# Fitting a helical minibinder to the sheet of CyaY

The surface covered by this binder was a β-sheet face of the iron-sulfur cluster assembly protein CyaY, along with its bordering loops and a short helical turn. It offered an isoleucine, a tryptophan and several small residues, with polar and charged groups around the edges.

Target sequence: MSLSEARFHDLVDATQQALEDLFDESGLDLDMENSAGVLTVKFEGGAQLIFSRQEPLRQLWLADRSGGFHFDYDEDSGKWVCEKSEELLGEMLERIVWERAGEKLDFDEI

Starting minibinder, 89 residues: MSLEEIRKARKRIEENGEGAVALSYVVEDALEAYMRTGDEELREELLRLIRLIRRVPERYRVMIVAYIAVMEAESGGEIAEIAEEEARQ

This is the structural model for those sequences.
Amino acid sequence: MSLSEARFHDLVDATQQALEDLFDESGLDLDMENSAGVLTVKFEGGAQLIFSRQEPLRQLWLADRSGGFHFDYDEDSGKWVCEKSEELLGEMLERIVWERAGEKLDFDEI
Amino acid sequence: MSLEEIRKARKRIEENGEGAVALSYVVEDALEAYMRTGDEELREELLRLIRLIRRVPERYRVMIVAYIAVMEAESGGEIAEIAEEEARQ
Repeated sequence: MSLSEARFHDLVDATQQALEDLFDESGLDLDMENSAGVLTVKFEGGAQLIFSRQEPLRQLWLADRSGGFHFDYDEDSGKWVCEKSEELLGEMLERIVWERAGEKLDFDEI
Repeated sequence: MSLEEIRKARKRIEENGEGAVALSYVVEDALEAYMRTGDEELREELLRLIRLIRRVPERYRVMIVAYIAVMEAESGGEIAEIAEEEARQ
């Protein structure tokens, strides 16, 4: 175990807030809800993204209709890294949002 | 996971009281397999897994229900509605 529970939650909370800010500023027609630590983003057309957490594993989880993706936080880079693909959360989101909403957003700060 | 692996995992969760992490993983796999195949046996197993969500803390119930809703976003949402009802019990 490398992250404390408190720090893990702080990191996920900060990530979810940054995502909410980015989506709010994007100009996309979307709805967001954050309830019980689960961020839901619904795009025009009905596609949805879910950002949740698995605290015992210290993982941020992303759900998209293409699947569920599990991210470990890399302290050295300050980025979330997909456990199976090693893709960065921001890289994956750029692709997913392009596919779901037809817009290229900059997720470099995520 | 195969259908048989999902059944085994479900039964282990039922019998041993394994927690929210295990249930989350098995629901994820069962739902993905069902969405891919339309297999009615997978649907039945998924519904049995959903009955177990009342055993886990509320934040995990919210997460599981939301995940199902995401996967059904372009369909009728029948499984998500069942999961929402279970989560309220």

At the start, binder helix 2 lay against target Q54, P56, L57, W61 and H70, while helix 4 ran from target A36 and V38 across I50 and A63 to R65. Each candidate added one or more swaps to the best design so far and was compared with it. All structures and outcomes here come from computation, with no affinities measured.

## 1. V70A

With V70A in binder helix 4, predicted binding was essentially unchanged. Valine had rested against target Q48, I50, A63 and D64, and alanine kept all but D64. Binder Y67 and M71 gained contacts with target G68 and G67, respectively, which may have offset the smaller side chain. The starting design stayed in place.

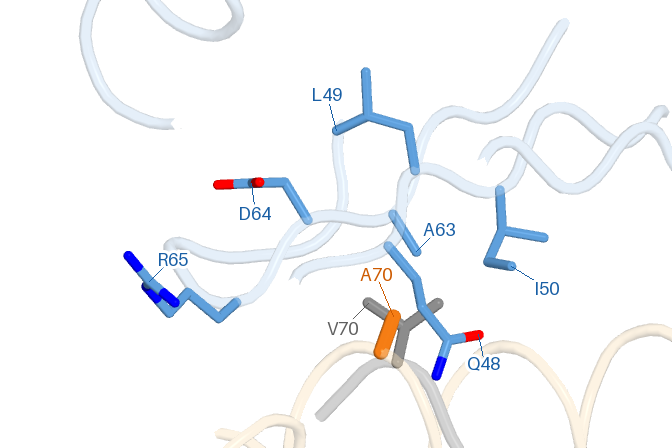
V70A near target Q48, I50, A63 and D64, with the old side chain gray, the new one orange and target residues blue. Dashes in these pictures mark polar contacts in a single prediction; the description keeps to bonds found in a majority of the models.

## 2. E28D and V70A

Pairing E28D in helix 2 with V70A reduced predicted binding. Binder E28 had hydrogen-bonded to target H70, but this candidate could not be placed reliably, so its new contacts were unknown. Since V70A alone had been tolerated, suspicion fell on the shorter acid or on the combination. Neither swap was kept.

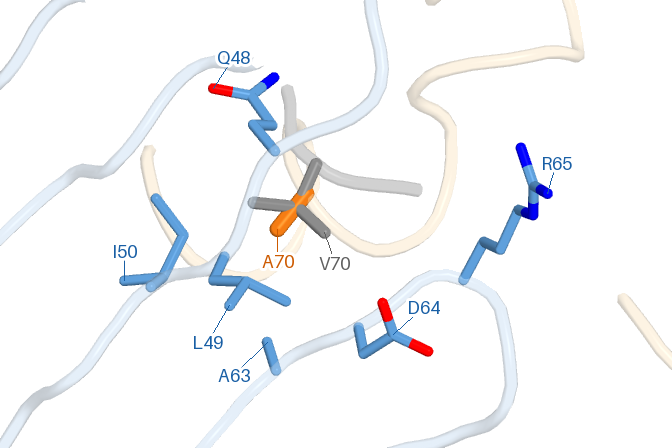
The V70A swap beside target Q48, I50 and A63.

## 3. E28D

On its own, E28D also reduced predicted binding and was dropped. Aspartate still hydrogen-bonded to target H70, but binder S24 lost its bond to target Q54, and helix 4 lost contacts with target V38 and I50. New contacts formed too, including a salt bridge from binder D29 to target K84. Reaching the histidine with a shorter side chain may have pulled the binder into a poorer position.

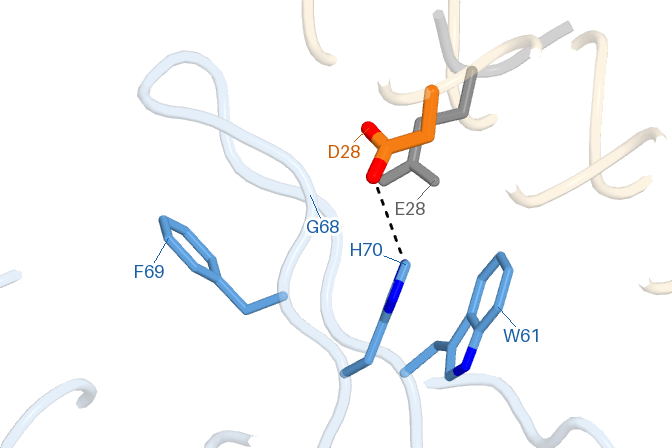
E28D with target W61 and H70.

## 4. V21H

Predicted binding was about the same after V21H in helix 2. Valine had touched target P56 and L57 on the helical turn, whereas histidine kept only P56. Other contacts rearranged, with binder Y25 leaving target W61 and hydrogen-bonding to target Q59. Gains and losses apparently balanced, and valine was retained.

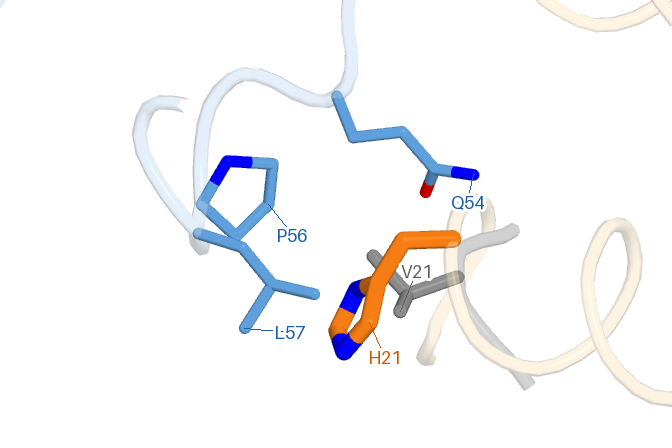
V21H next to target Q54, P56 and L57.

## 5. Y25F

The helix 2 swap Y25F improved predicted binding. Phenylalanine met the same target residues as tyrosine, L57, W61 and H70, so the ring sufficed for those contacts. Binder Y60 also gained a hydrogen bond to target Q54. Removing the hydroxyl may have spared the cost of partly burying a polar group without a good partner. This became the best design so far.

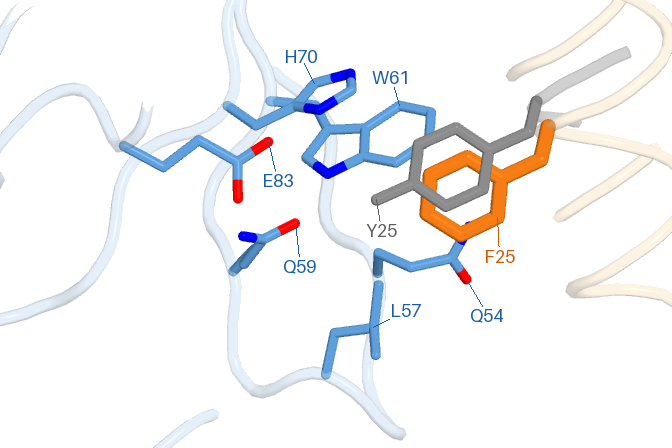
Y25F among target Q54, L57, W61 and H70.

## 6. Y67L and A73H

This candidate combined Y67L in helix 4 with A73H in the following loop, and predicted binding was reduced. Leucine only grazed target A63, where tyrosine had sat firmly. Histidine reached target R65, but binder M71 lost its contact there, and binder Y60 lost its bond to target Q54. A flat ring may cover this part of the sheet better than leucine, though neither swap was isolated. Both were discarded.

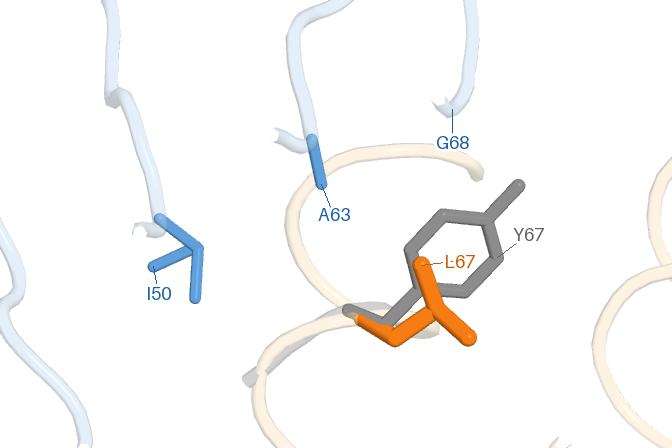
Y67L beside target I50, A63 and G68.

## 7. V62E and A73H

Predicted binding fell sharply when V62E in helix 4 accompanied A73H. Valine had nestled against target A36 and V38, while glutamate hardly reached A36. Histidine added contact with target G46 and A47, including a hydrogen bond to the G46 backbone. Putting a charge on a nonpolar patch was a plausible cause, but the histidine could not be cleared, and the pair was left behind.

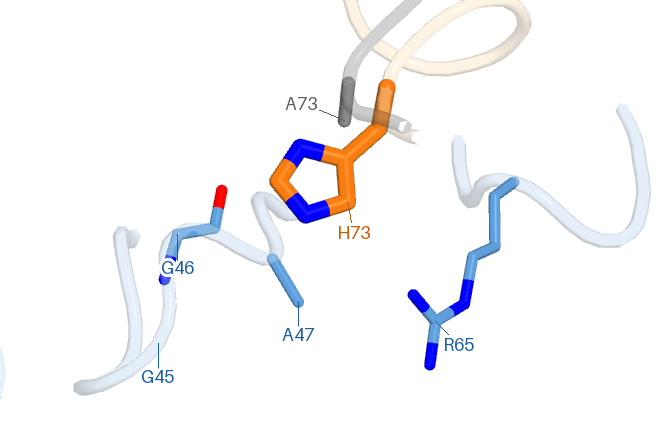
A73H near target G45, G46, A47 and R65.

## 8. R59Y and V70A

Together, R59Y and V70A in helix 4 greatly improved predicted binding. Arginine had formed a salt bridge with target E55. Tyrosine instead lay against target A36, V38 and R53 and hydrogen-bonded to the R53 backbone. Alanine stayed on target I50 and A63, and binder M63 gained contact with target W61.

V70A had been neutral in the starting design, which pointed toward the tyrosine, although the swaps may have cooperated. An exposed salt bridge often contributes less than a ring that both buries surface and makes a hydrogen bond. Both swaps were carried forward.

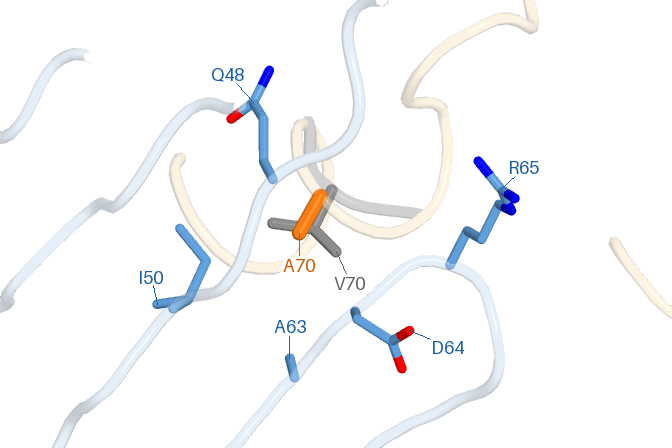
V70A shown with target I50, A63 and R65.

## 9. V21H and E74Q

Combining V21H with the loop swap E74Q strongly reduced predicted binding. Glutamate had formed a salt bridge with target R65 and a hydrogen bond to the target A47 backbone; glutamine merely brushed target G46 and Q48. Histidine kept target P56 but lost Q54. Because V21H had been tolerated earlier, the missing charge seemed the likelier cause. Neither was adopted.

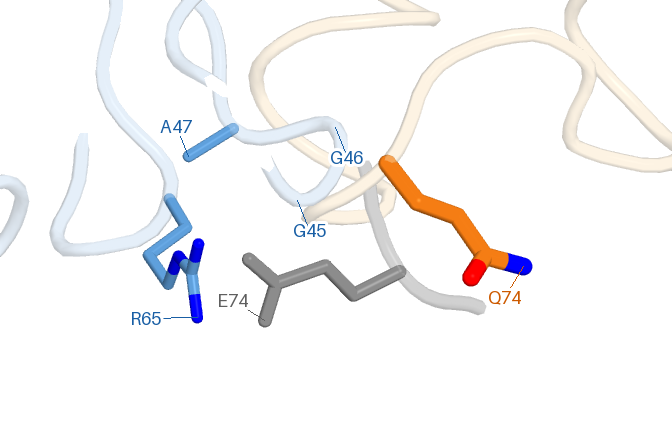
E74Q alongside target G46, A47 and R65.

## 10. Y67Q and M71Q

A large reduction in predicted binding followed Y67Q and M71Q in helix 4. Tyrosine had covered target A63 and G68, and methionine had lain along target R65 and G67. No trustworthy arrangement of the complex emerged, so the explanation remained a guess: polar amides may have been poor replacements for that packing surface. The candidate was set aside.

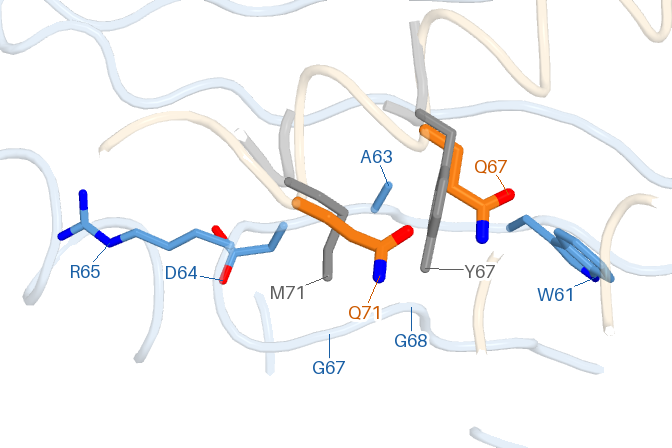
Y67Q and M71Q with target A63, R65, G67 and G68.

## 11. M71E

M71E alone greatly reduced predicted binding and was rejected. Again the binder's placement was too uncertain to show what replaced methionine's contacts with target R65 and G67. Although that arginine might look inviting for an acid, nearby target D64 and the loop's backbone carbonyls could have repelled glutamate.

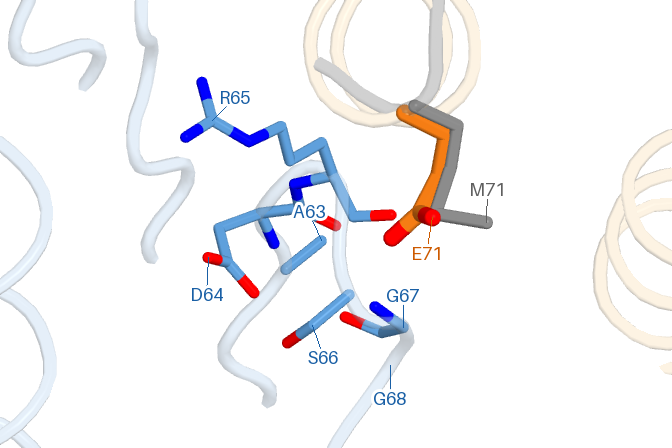
M71E laid onto the earlier design's pose, near target D64, R65 and G67.

## 12. A66Y

After A66Y in helix 4, predicted binding was much reduced. Alanine had touched target I50, and tyrosine extended that to V38 and T40. However, binder V62 lost target A36, and binder M63 lost target W61. The bulky ring probably propped the helix away from the sheet, gaining contacts at its neighbors' expense. Alanine stayed.

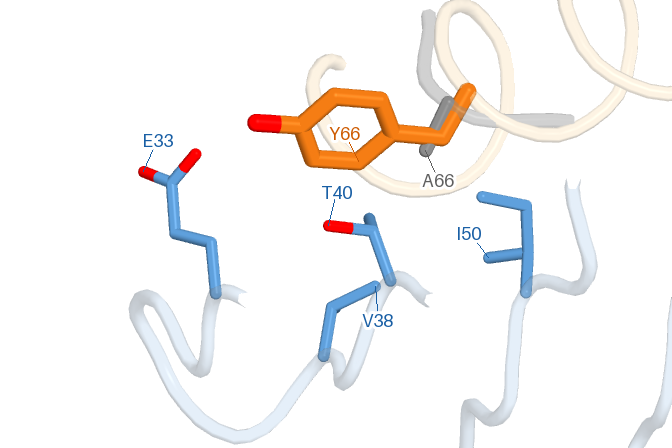
A66Y facing target V38, T40 and I50.

## 13. Y59F

Y59F, which removed a hydroxyl from helix 4, reduced predicted binding substantially. Phenylalanine still met target A36, V38 and R53 and added G37, but it could not hydrogen-bond to the R53 backbone. This single swap suggested that the bond was an important part of tyrosine's contribution. Unlike the hydroxyl at binder position 25, this one had a partner on the target, and it was retained.

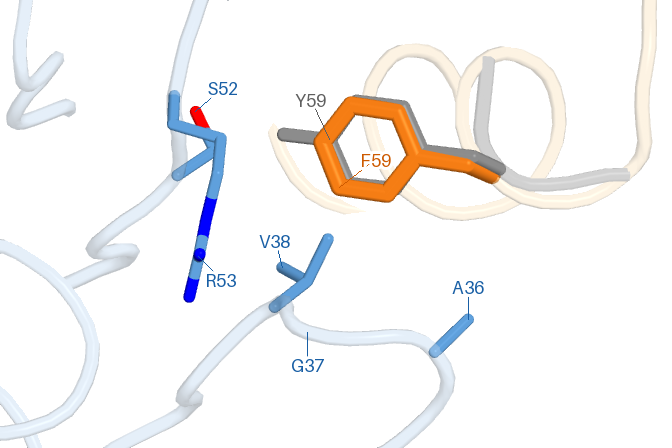
Y59F among target A36, G37, V38 and R53.

## 14. Y67F and M71R

Predicted binding improved with Y67F and M71R in helix 4. Phenylalanine kept target A63 while giving up G68. Arginine preserved methionine's contact with target G67 and added hydrogen bonds to the backbone of target D64 and R65. Binder A70 also formed a main-chain hydrogen bond with target R65.

Arginine's donors suit exposed carbonyls, an interpretation consistent with glutamate's poor showing here, but the credit could not be divided between the swaps. Both entered the best design so far.

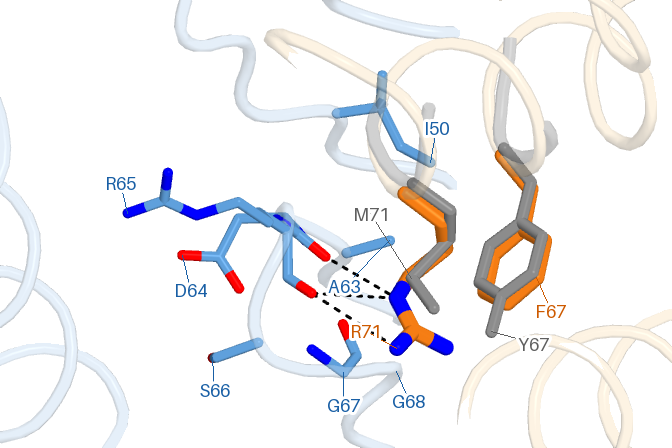
M71R and Y67F beside target A63, D64, R65 and G67.

## 15. A70S and R71Y

The helix 4 pair A70S and R71Y reduced predicted binding by a wide margin. Serine hydrogen-bonded to the backbone of target Q48 and A63, but alanine's main-chain bond to target R65 disappeared. Tyrosine bonded to the target G68 backbone in place of arginine's bonds to D64 and R65. The new bonds apparently did not compensate for those lost at this loop, and neither swap was kept.

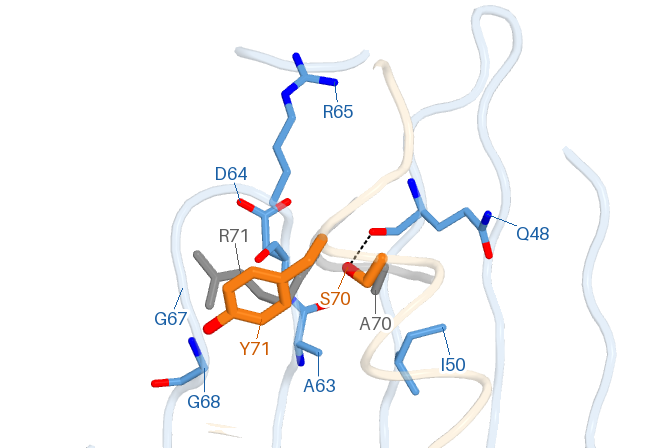
A70S and R71Y with target Q48, A63, D64, R65 and G68.

## 16. M63Y and F67Y

For M63Y with the reversal F67Y, both in helix 4, predicted binding was greatly reduced. Binder Y63 kept target W61 and added S52, while position 67 stayed on target A63. Meanwhile, target Q54 lost its contacts with binder V21, F25 and Y60. Tyrosine had served at 67 before, so crowding at 63 was the more plausible, though unproven, explanation. The candidate was dropped.

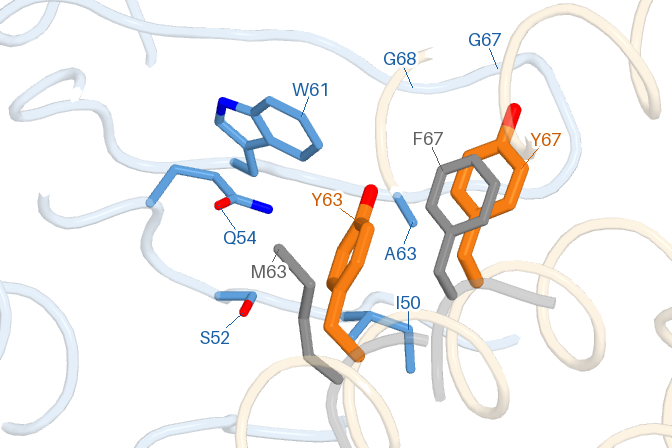
M63Y and F67Y near target S52, Q54, W61 and A63.

## 17. A69D and A73Y

Introducing A69D in helix 4 and A73Y in the loop sharply reduced predicted binding. Aspartate, like alanine, scarcely met target Q48. Tyrosine left Q48 and spread over target G45, G46 and A47, bonding to the G45 backbone. Binder A70 lost both target I50 and its bond to target R65. Either the charge or the bulk may have displaced the helix end, and both alanines were retained.

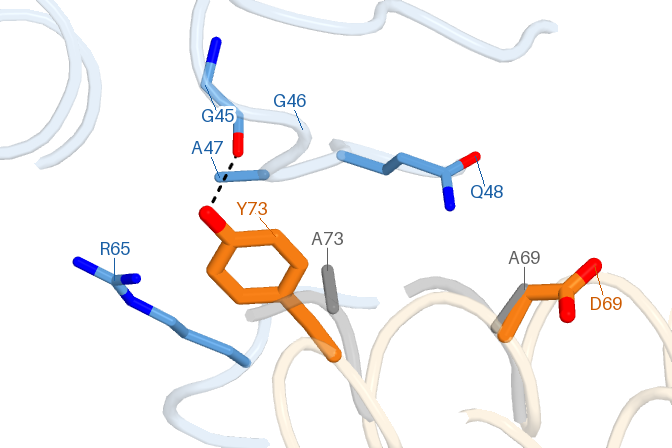
A73Y and A69D beside target G45, G46, A47 and Q48.

## 18. Y59R and R71M

Restoring two starting residues through Y59R and R71M left predicted binding far lower. Arginine at 59 regained the salt bridge with target E55 and still bonded to the target R53 backbone, but lacked the ring's packing against V38 and R53. Methionine touched target R65 and G67 without arginine's backbone bonds. Both losses probably mattered, in unknown proportions, and the reversals were not adopted.

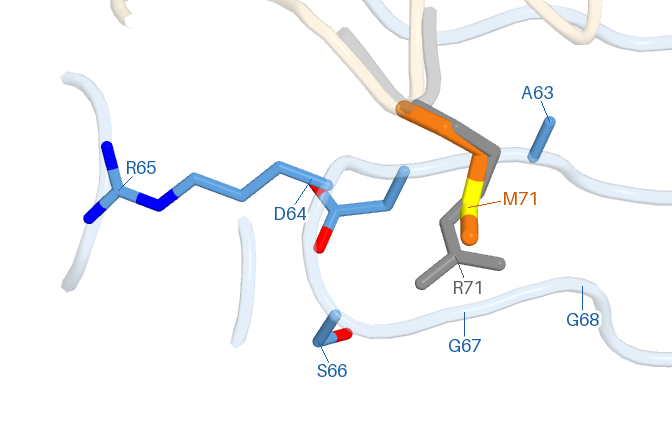
R71M next to target D64, R65 and G67.

## The resulting design and what CyaY favors

Candidate 14 was the overall best, carrying Y25F, R59Y, Y67F, V70A and M71R. Its interface was modelled with confidence, and predicted binding was greatly improved over the start.

Final sequence: MSLEEIRKARKRIEENGEGAVALSFVVEDALEAYMRTGDEELREELLRLIRLIRRVPEYYRVMIVAFIAAREAESGGEIAEIAEEEARQ

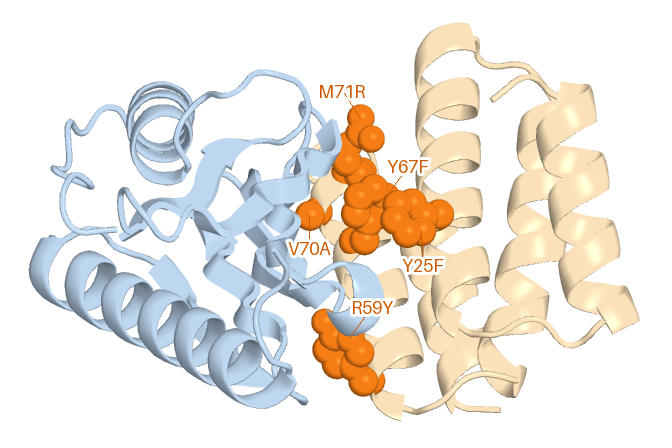
The whole final complex, with the target pale blue, the binder pale orange and side chains that differ from the start as orange spheres.

Along binder helix 2, the predictions favored phenylalanine at 25 against target L57, W61 and H70, and glutamate over aspartate at 28. On helix 4, they favored tyrosine at 59, supplying both a ring against target V38 and a hydroxyl for the target R53 backbone.

Across the sheet, the preferred binder surface was nonpolar and closely fitted: valine at 62, methionine at 63, alanine at 66, an aromatic ring at 67 and alanine at 70, where valine had also served. Around target D64 and R65, it offered arginine at 71 for the backbone and glutamate at 74 for the salt bridge. Several of these preferences rested only on paired swaps.

The predictions argued most directly against a bulky ring at binder position 66, an acid at 71, a shorter acid at 28 and loss of the hydroxyl at 59. Paired swaps also cautioned against acids at 62 and 69 and large rings at 63 and 73. Extra local contacts repeatedly came with losses elsewhere, so the predictions favored side chains that fitted their own site while leaving the rest of the interface seated.